# A helical minibinder for a bacterial purine-nucleoside phosphorylase

The binder covers a surface of bacterial purine-nucleoside phosphorylase made mostly of loops, with a few strand residues among them. It is a 92-residue minibinder that meets this surface with its first and second helices. All structures and binding effects described here are inferred by computation, and none has been observed in an experiment.

Target sequence: MEAILVSACLRGVPCRFDGRHKASSEIEEAVAGREVVSFCPEVAGGLATPRRPAELVGGDGHDVLDGTARVVEDTGRDVTAEFVDGARRALAAARHAGCTEALLMPRSPSCGRGVVYDGSFAGELVPGDGVTAALLERNGVAVRPAPGV

Starting binder sequence: MDPERFLQEVDNLIENEIVALSQQPSTEETRAQKKLLYQIYQAASRLVAKDRDAALRSPSFLAALAEVRQLIESGRVSADALRAALREIEAQ

Helix 1 lies along the target's Arg20, His21, Lys22, Arg107 and Leu125. Helix 2 meets the target's loop from Arg16 to Arg20, the stretch from Pro50 to Glu55, and residues from Tyr117 to Glu124. Each round makes one swap in the binder and compares the result with the running best, initially the starting design.

1. What follows from I18K, given that the binder's Ile18 in helix 1 rests against the target's Leu125? Predicted affinity falls sharply. The variant cannot be placed on the target with confidence, so its contacts are unknown. A charged, flexible lysine is probably a poor substitute for a compact hydrophobic side chain beside a leucine.

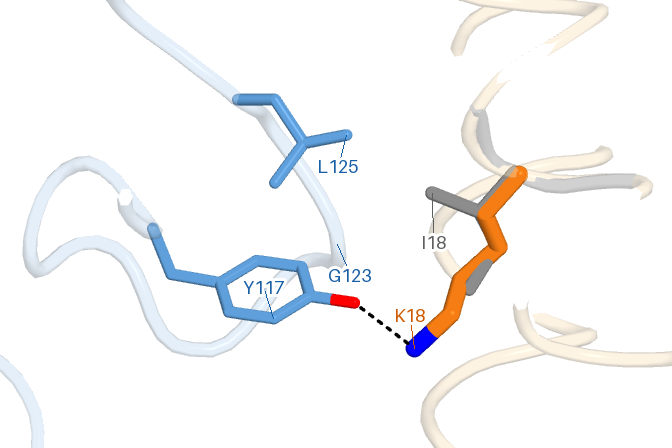
The I18K swap near the target's Tyr117, Gly123 and Leu125, with the old side chain gray, the new one orange and target residues blue, as in all the close-ups. In every panel, a dashed line is a polar contact in that particular model; the text goes by what most predictions agree on, which may be fewer bonds.

2. The binder's Glu4, early in helix 1, only grazes the target's His21; how does E4A fare? Predicted affinity is essentially unchanged, and the starting design stays. Ala4 has no consistent contact with the target, suggesting that the glutamate contributes little in this design. In helix 2, the binder's Arg46 also stops leaning on the target's Arg52, at no apparent cost.

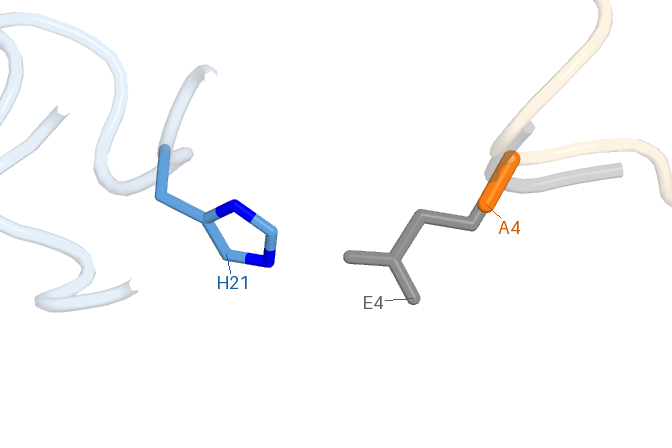
The E4A swap beside the target's His21.

3. In helix 1, the binder's Glu15 lies against the target's Arg107 and forms a salt bridge with it; what does E15F do? The modelled interface deteriorates badly. Phe15 still touches Arg107 but cannot pair with its charge. The binder's Asn12 loses its hydrogen bond to the target's Lys22, and the binder's Val19 leaves Arg107. The binder's Asp11 gains a salt bridge to Lys22 and eases away from the target's Asp18, but this apparently cannot make up for the losses.

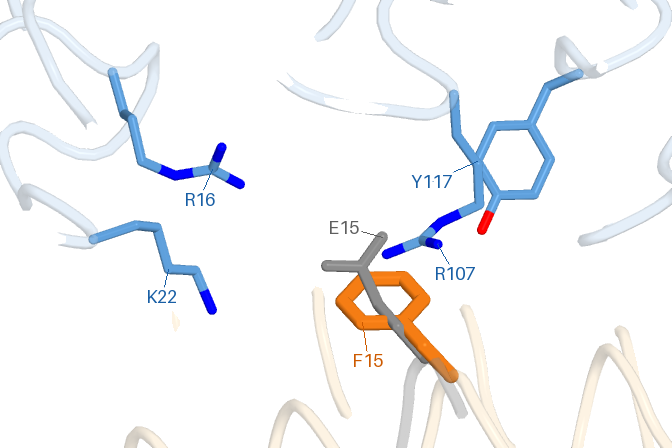
The E15F swap among the target's Arg16, Lys22, Arg107 and Tyr117.

4. How does E15I affect the design, with a branched aliphatic side chain replacing that same partner of Arg107? The swap is computed to be unfavorable, though less so than phenylalanine. Ile15 merely brushes the target's Arg107 and Tyr117, while the binder's Ile18 and Val19 lose contact with Leu125 and Arg107, respectively. Both hydrophobic replacements give up the salt bridge, which may help seat this part of the helix.

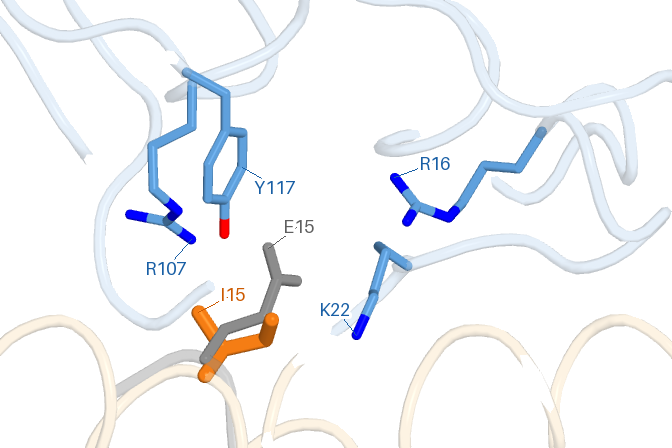
The E15I swap with the target's Arg16, Lys22, Arg107 and Tyr117.

5. The binder's Gln8 in helix 1 hydrogen-bonds to the backbone of the target's His21; what happens with Q8Y? The modelled interface is about as good as before, and the swap is not kept. Tyr8 gives up the hydrogen bond and settles against the target's Lys22. Either the new contact offsets the old one, or neither matters much.

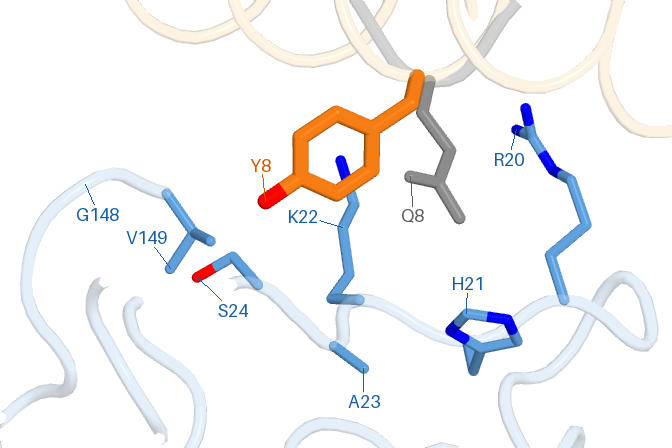
The Q8Y swap near the target's Arg20 to Ser24, Gly148 and Val149.

6. What is the effect of E4P, which puts proline where the binder's Glu4 lightly touches the target's His21? Predicted affinity holds roughly level, leaving the starting design in place. Like alanine, Pro4 makes no lasting contact with the target. Proline often disrupts helices, but it is probably tolerated this near the start of one, where its missing backbone hydrogen-bond donor is not needed.

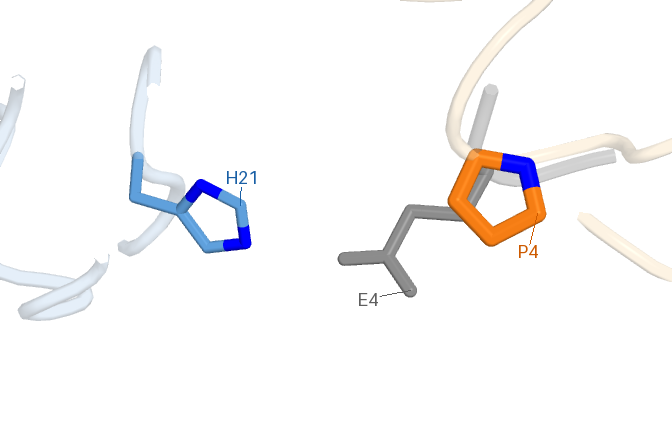
The E4P swap next to the target's His21.

7. The binder's Asp11 in helix 1 forms a salt bridge with the target's Arg20 while sitting near the like-charged Asp18; how does D11N turn out? It is computed to be strongly unfavorable. Asn11 touches Arg20 without the salt bridge, and the binder's Val48 loses contact with Arg20, as Glu15 does some of its packing against Arg107. The attraction to Arg20 seems to be worth more than relief from the repulsion of Asp18.

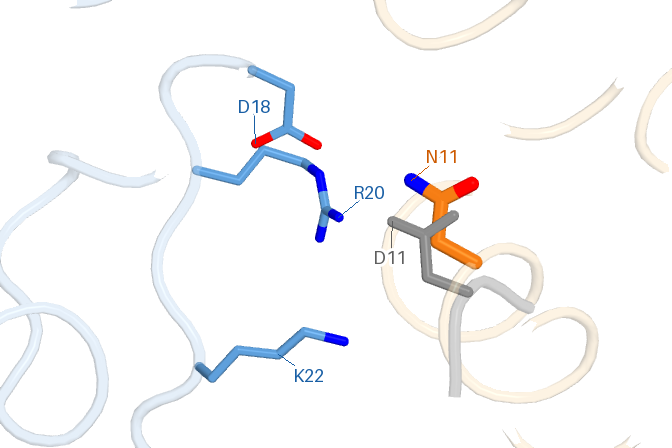
The D11N swap among the target's Asp18, Arg20 and Lys22.

8. What about D11E, which lengthens the acidic side chain that pairs with the target's Arg20 near Asp18? Predicted affinity falls steeply. Glu11 keeps both the salt bridge and the like-charged neighbor, and the binder's Glu4 even gains a salt bridge to Arg20, so the contacts do not explain the drop. Taken with round 7, it suggests that this position needs aspartate's short reach as well as its charge.

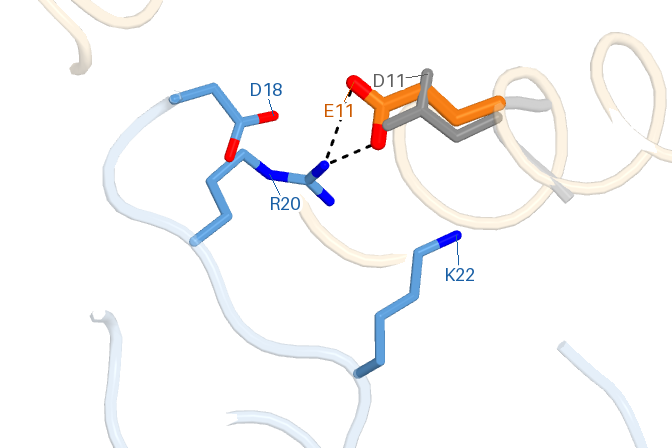
The D11E swap with the target's Asp18, Arg20 and Lys22.

9. In helix 2, the binder's Tyr38 nestles against the target's Tyr117, Phe121, Ala122 and Gly123 and hydrogen-bonds to Glu55; what comes of Y38F? The modelled interface deteriorates. Phe38 keeps the ring's contacts but has no hydroxyl to offer Glu55. Because the side chains differ only in that group, the missing hydrogen bond is the likely cause.

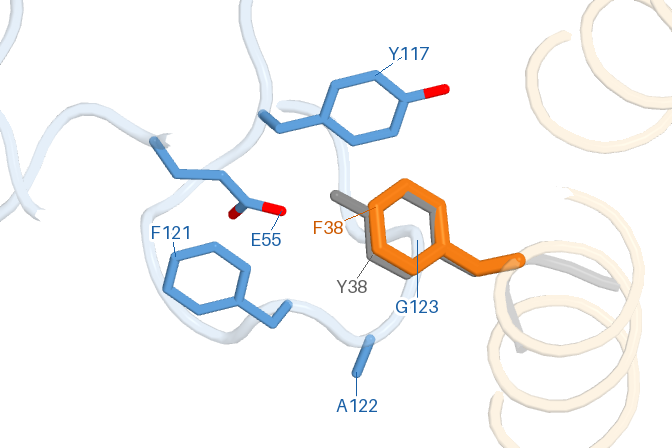
The Y38F swap amid the target's Glu55, Tyr117, Phe121, Ala122 and Gly123.

10. How does the design respond to Q42S, where the binder's Gln42 in helix 2 lies against the target's Phe17 and Pro53? Predicted affinity falls. Ser42 holds no steady contact with the target, presumably because it is too short to reach these rings. Glutamine is polar at its tip, but its length also supplies surface for packing.

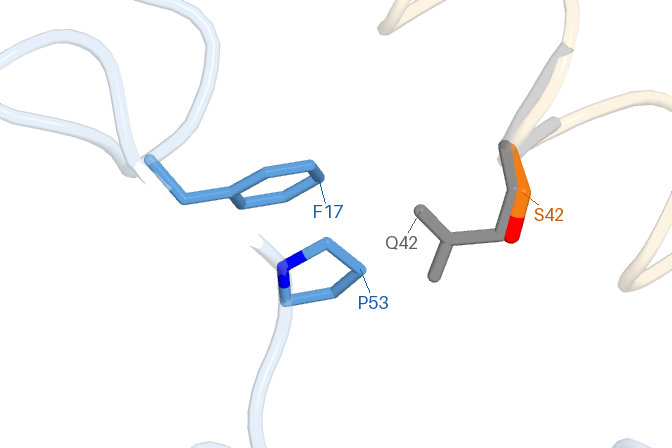
The Q42S swap facing the target's Phe17 and Pro53.

11. What does I18M bring, exchanging one hydrophobic side chain for another where the binder's Ile18 meets the target's Leu125? The swap is computed to be very unfavorable. Met18 only skims the target's Tyr117, Gly123 and Leu125, although the binder's Lys34 gains packing against the target's Glu124. Methionine and lysine are both long and unbranched, so the position probably depends on isoleucine's shape as well as its hydrophobicity.

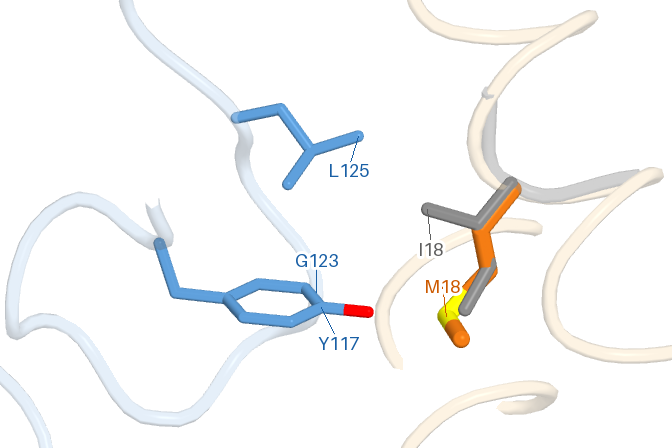
The I18M swap near the target's Tyr117, Gly123 and Leu125.

12. The binder's Arg46 in helix 2 leans on the target's Arg52, bringing positive charges together; where does R46A leave the design? Predicted affinity hardly moves, so the starting design remains the running best. Ala46 is out of regular contact with the target, and the lost packing may cancel the relieved repulsion. That packing also disappears in most earlier variants, whatever their outcome, so it is unlikely to explain their differences.

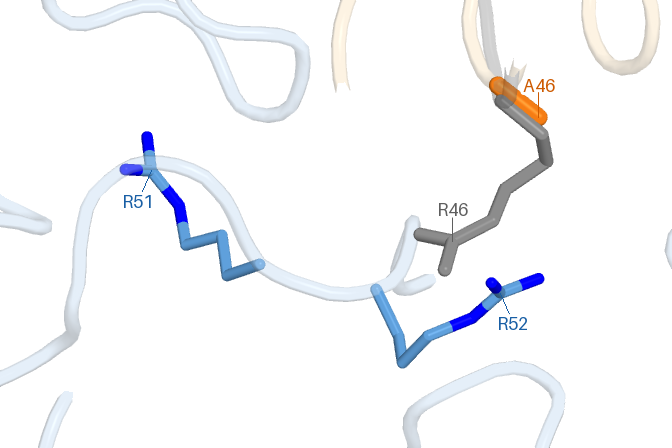
The R46A swap opposite the target's Arg51 and Arg52.

13. What is the result of L7D, given that the binder's Leu7 in helix 1 rests against the target's Arg20? Predicted affinity rises, and this variant becomes the running best. Asp7 forms a salt bridge with Arg20, while the binder's Asp11 gains packing against Arg20 and a salt bridge to the target's Lys22. A carboxylate probably complements this positively charged loop better than leucine does.

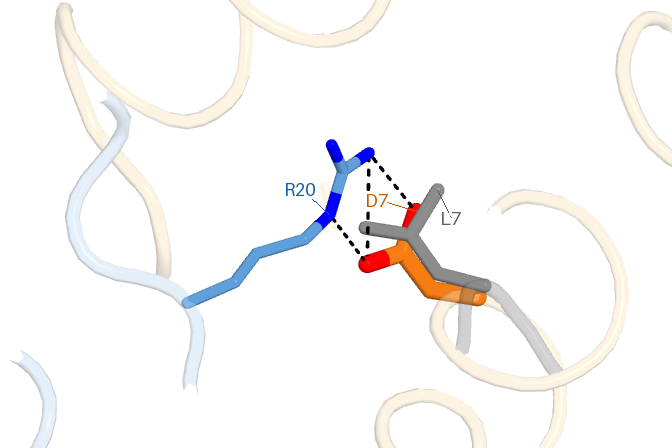
The L7D swap beside the target's Arg20.

14. In the running best, which now carries Asp7, the binder's Glu4 hydrogen-bonds to the target's His21; how does E4K fare? The modelled interface deteriorates severely. Lys4 finds no stable partner on the target. Alanine and proline were tolerated here, so the added positive charge near the target's Arg20 and Lys22 is a plausible cause. Those swaps were made before L7D, however, and the lost hydrogen bond may also count.

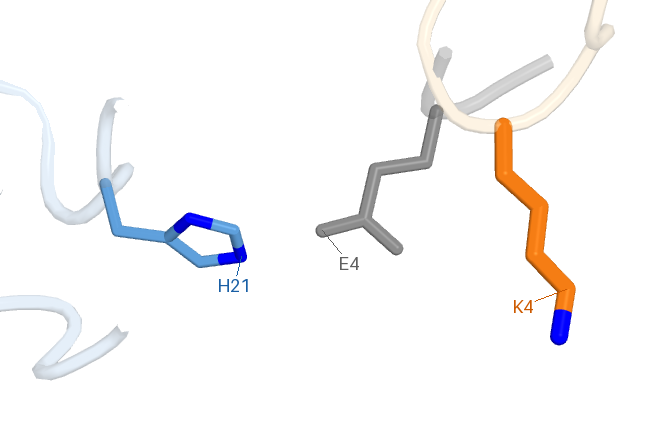
The E4K swap next to the target's His21.

15. The binder's Glu15 still lies against the target's Arg107 in a salt bridge and now also hydrogen-bonds to Tyr117; what does E15R do? Predicted affinity falls a long way, and no reliable bound arrangement emerges. Arg15 would probably repel the arginine that glutamate attracts. As with phenylalanine and isoleucine, Arg107 is left without this acidic partner.

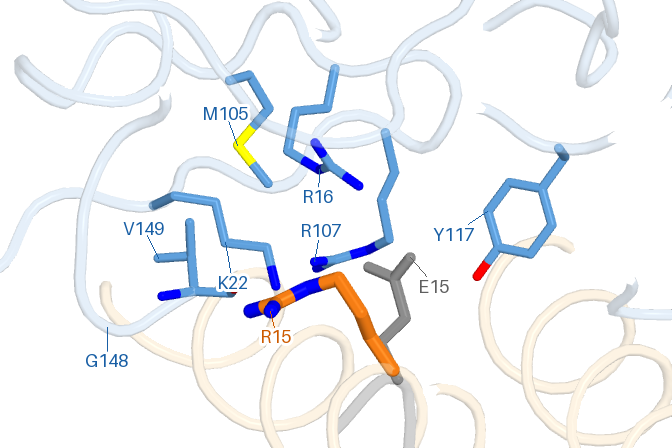
The E15R variant overlaid on the earlier design's pose, near the target's Arg16, Lys22, Met105, Arg107, Tyr117, Gly148 and Val149.

16. In the running best, the binder's Gln8 hydrogen-bonds to both the backbone and the side chain of the target's His21; what follows from Q8N? The modelled interface improves, and the swap is kept alongside L7D. Asn8 makes only glancing contact with the target's Arg20, His21 and Lys22, so its contacts do not account for the gain. A shorter amide may sit more easily beside the loop, but tyrosine's neutral result in the starting design argues against a simple rule about size.

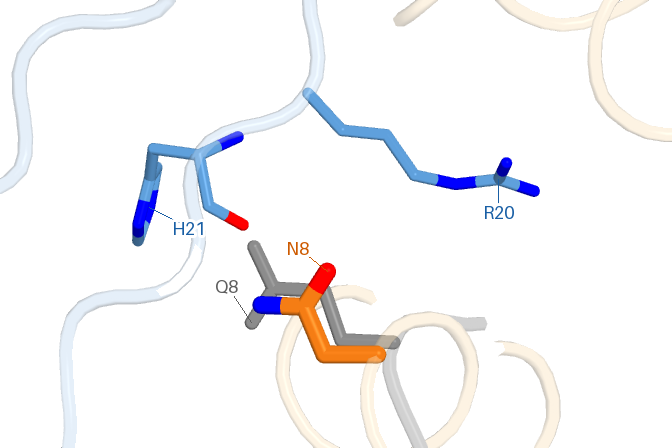
The Q8N swap by the target's Arg20 and His21.

The best design overall is L7D+Q8N, which has a confidently modelled interface and higher predicted affinity than the starting design.

Final binder sequence: MDPERFDNEVDNLIENEIVALSQQPSTEETRAQKKLLYQIYQAASRLVAKDRDAALRSPSFLAALAEVRQLIESGRVSADALRAALREIEAQ

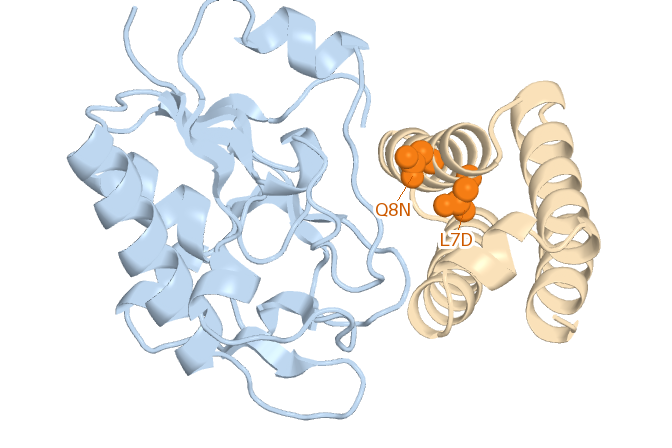
The whole final complex, with the target pale blue, the binder pale orange and the side chains that differ from the start shown as orange spheres.

Against this target, the predictions favor an acidic face on the binder's helix 1. Asp7 and Asp11 pair with the target's Arg20, Asp11 also reaches Lys22, and Glu15 pairs with Arg107 and hydrogen-bonds to Tyr117. Length appears to matter at position 11, where aspartate is preferred to glutamate. Asparagine is the favored choice among those tried at position 8, for reasons that remain unclear.

The predictions also favor well-fitted packing: the binder's branched Ile18 against the target's Leu125, Tyr38 with its ring in the Tyr117 to Gly123 region and its hydroxyl at Glu55, and a side chain as long as glutamine at position 42 to reach Pro53. The binder's Lys34, Lys35, Tyr41 and Ser45 also contact the target but are untested. Position 46 tolerates alanine, and position 4 alanine or proline, at least in the starting design. The changes to avoid, by these predictions, are positive charge at binder positions 4, 15 or 18, loss of the acid at 11 or 15, and seemingly mild swaps that alter reach, shape or a hydrogen bond, as D11E, I18M and Y38F do.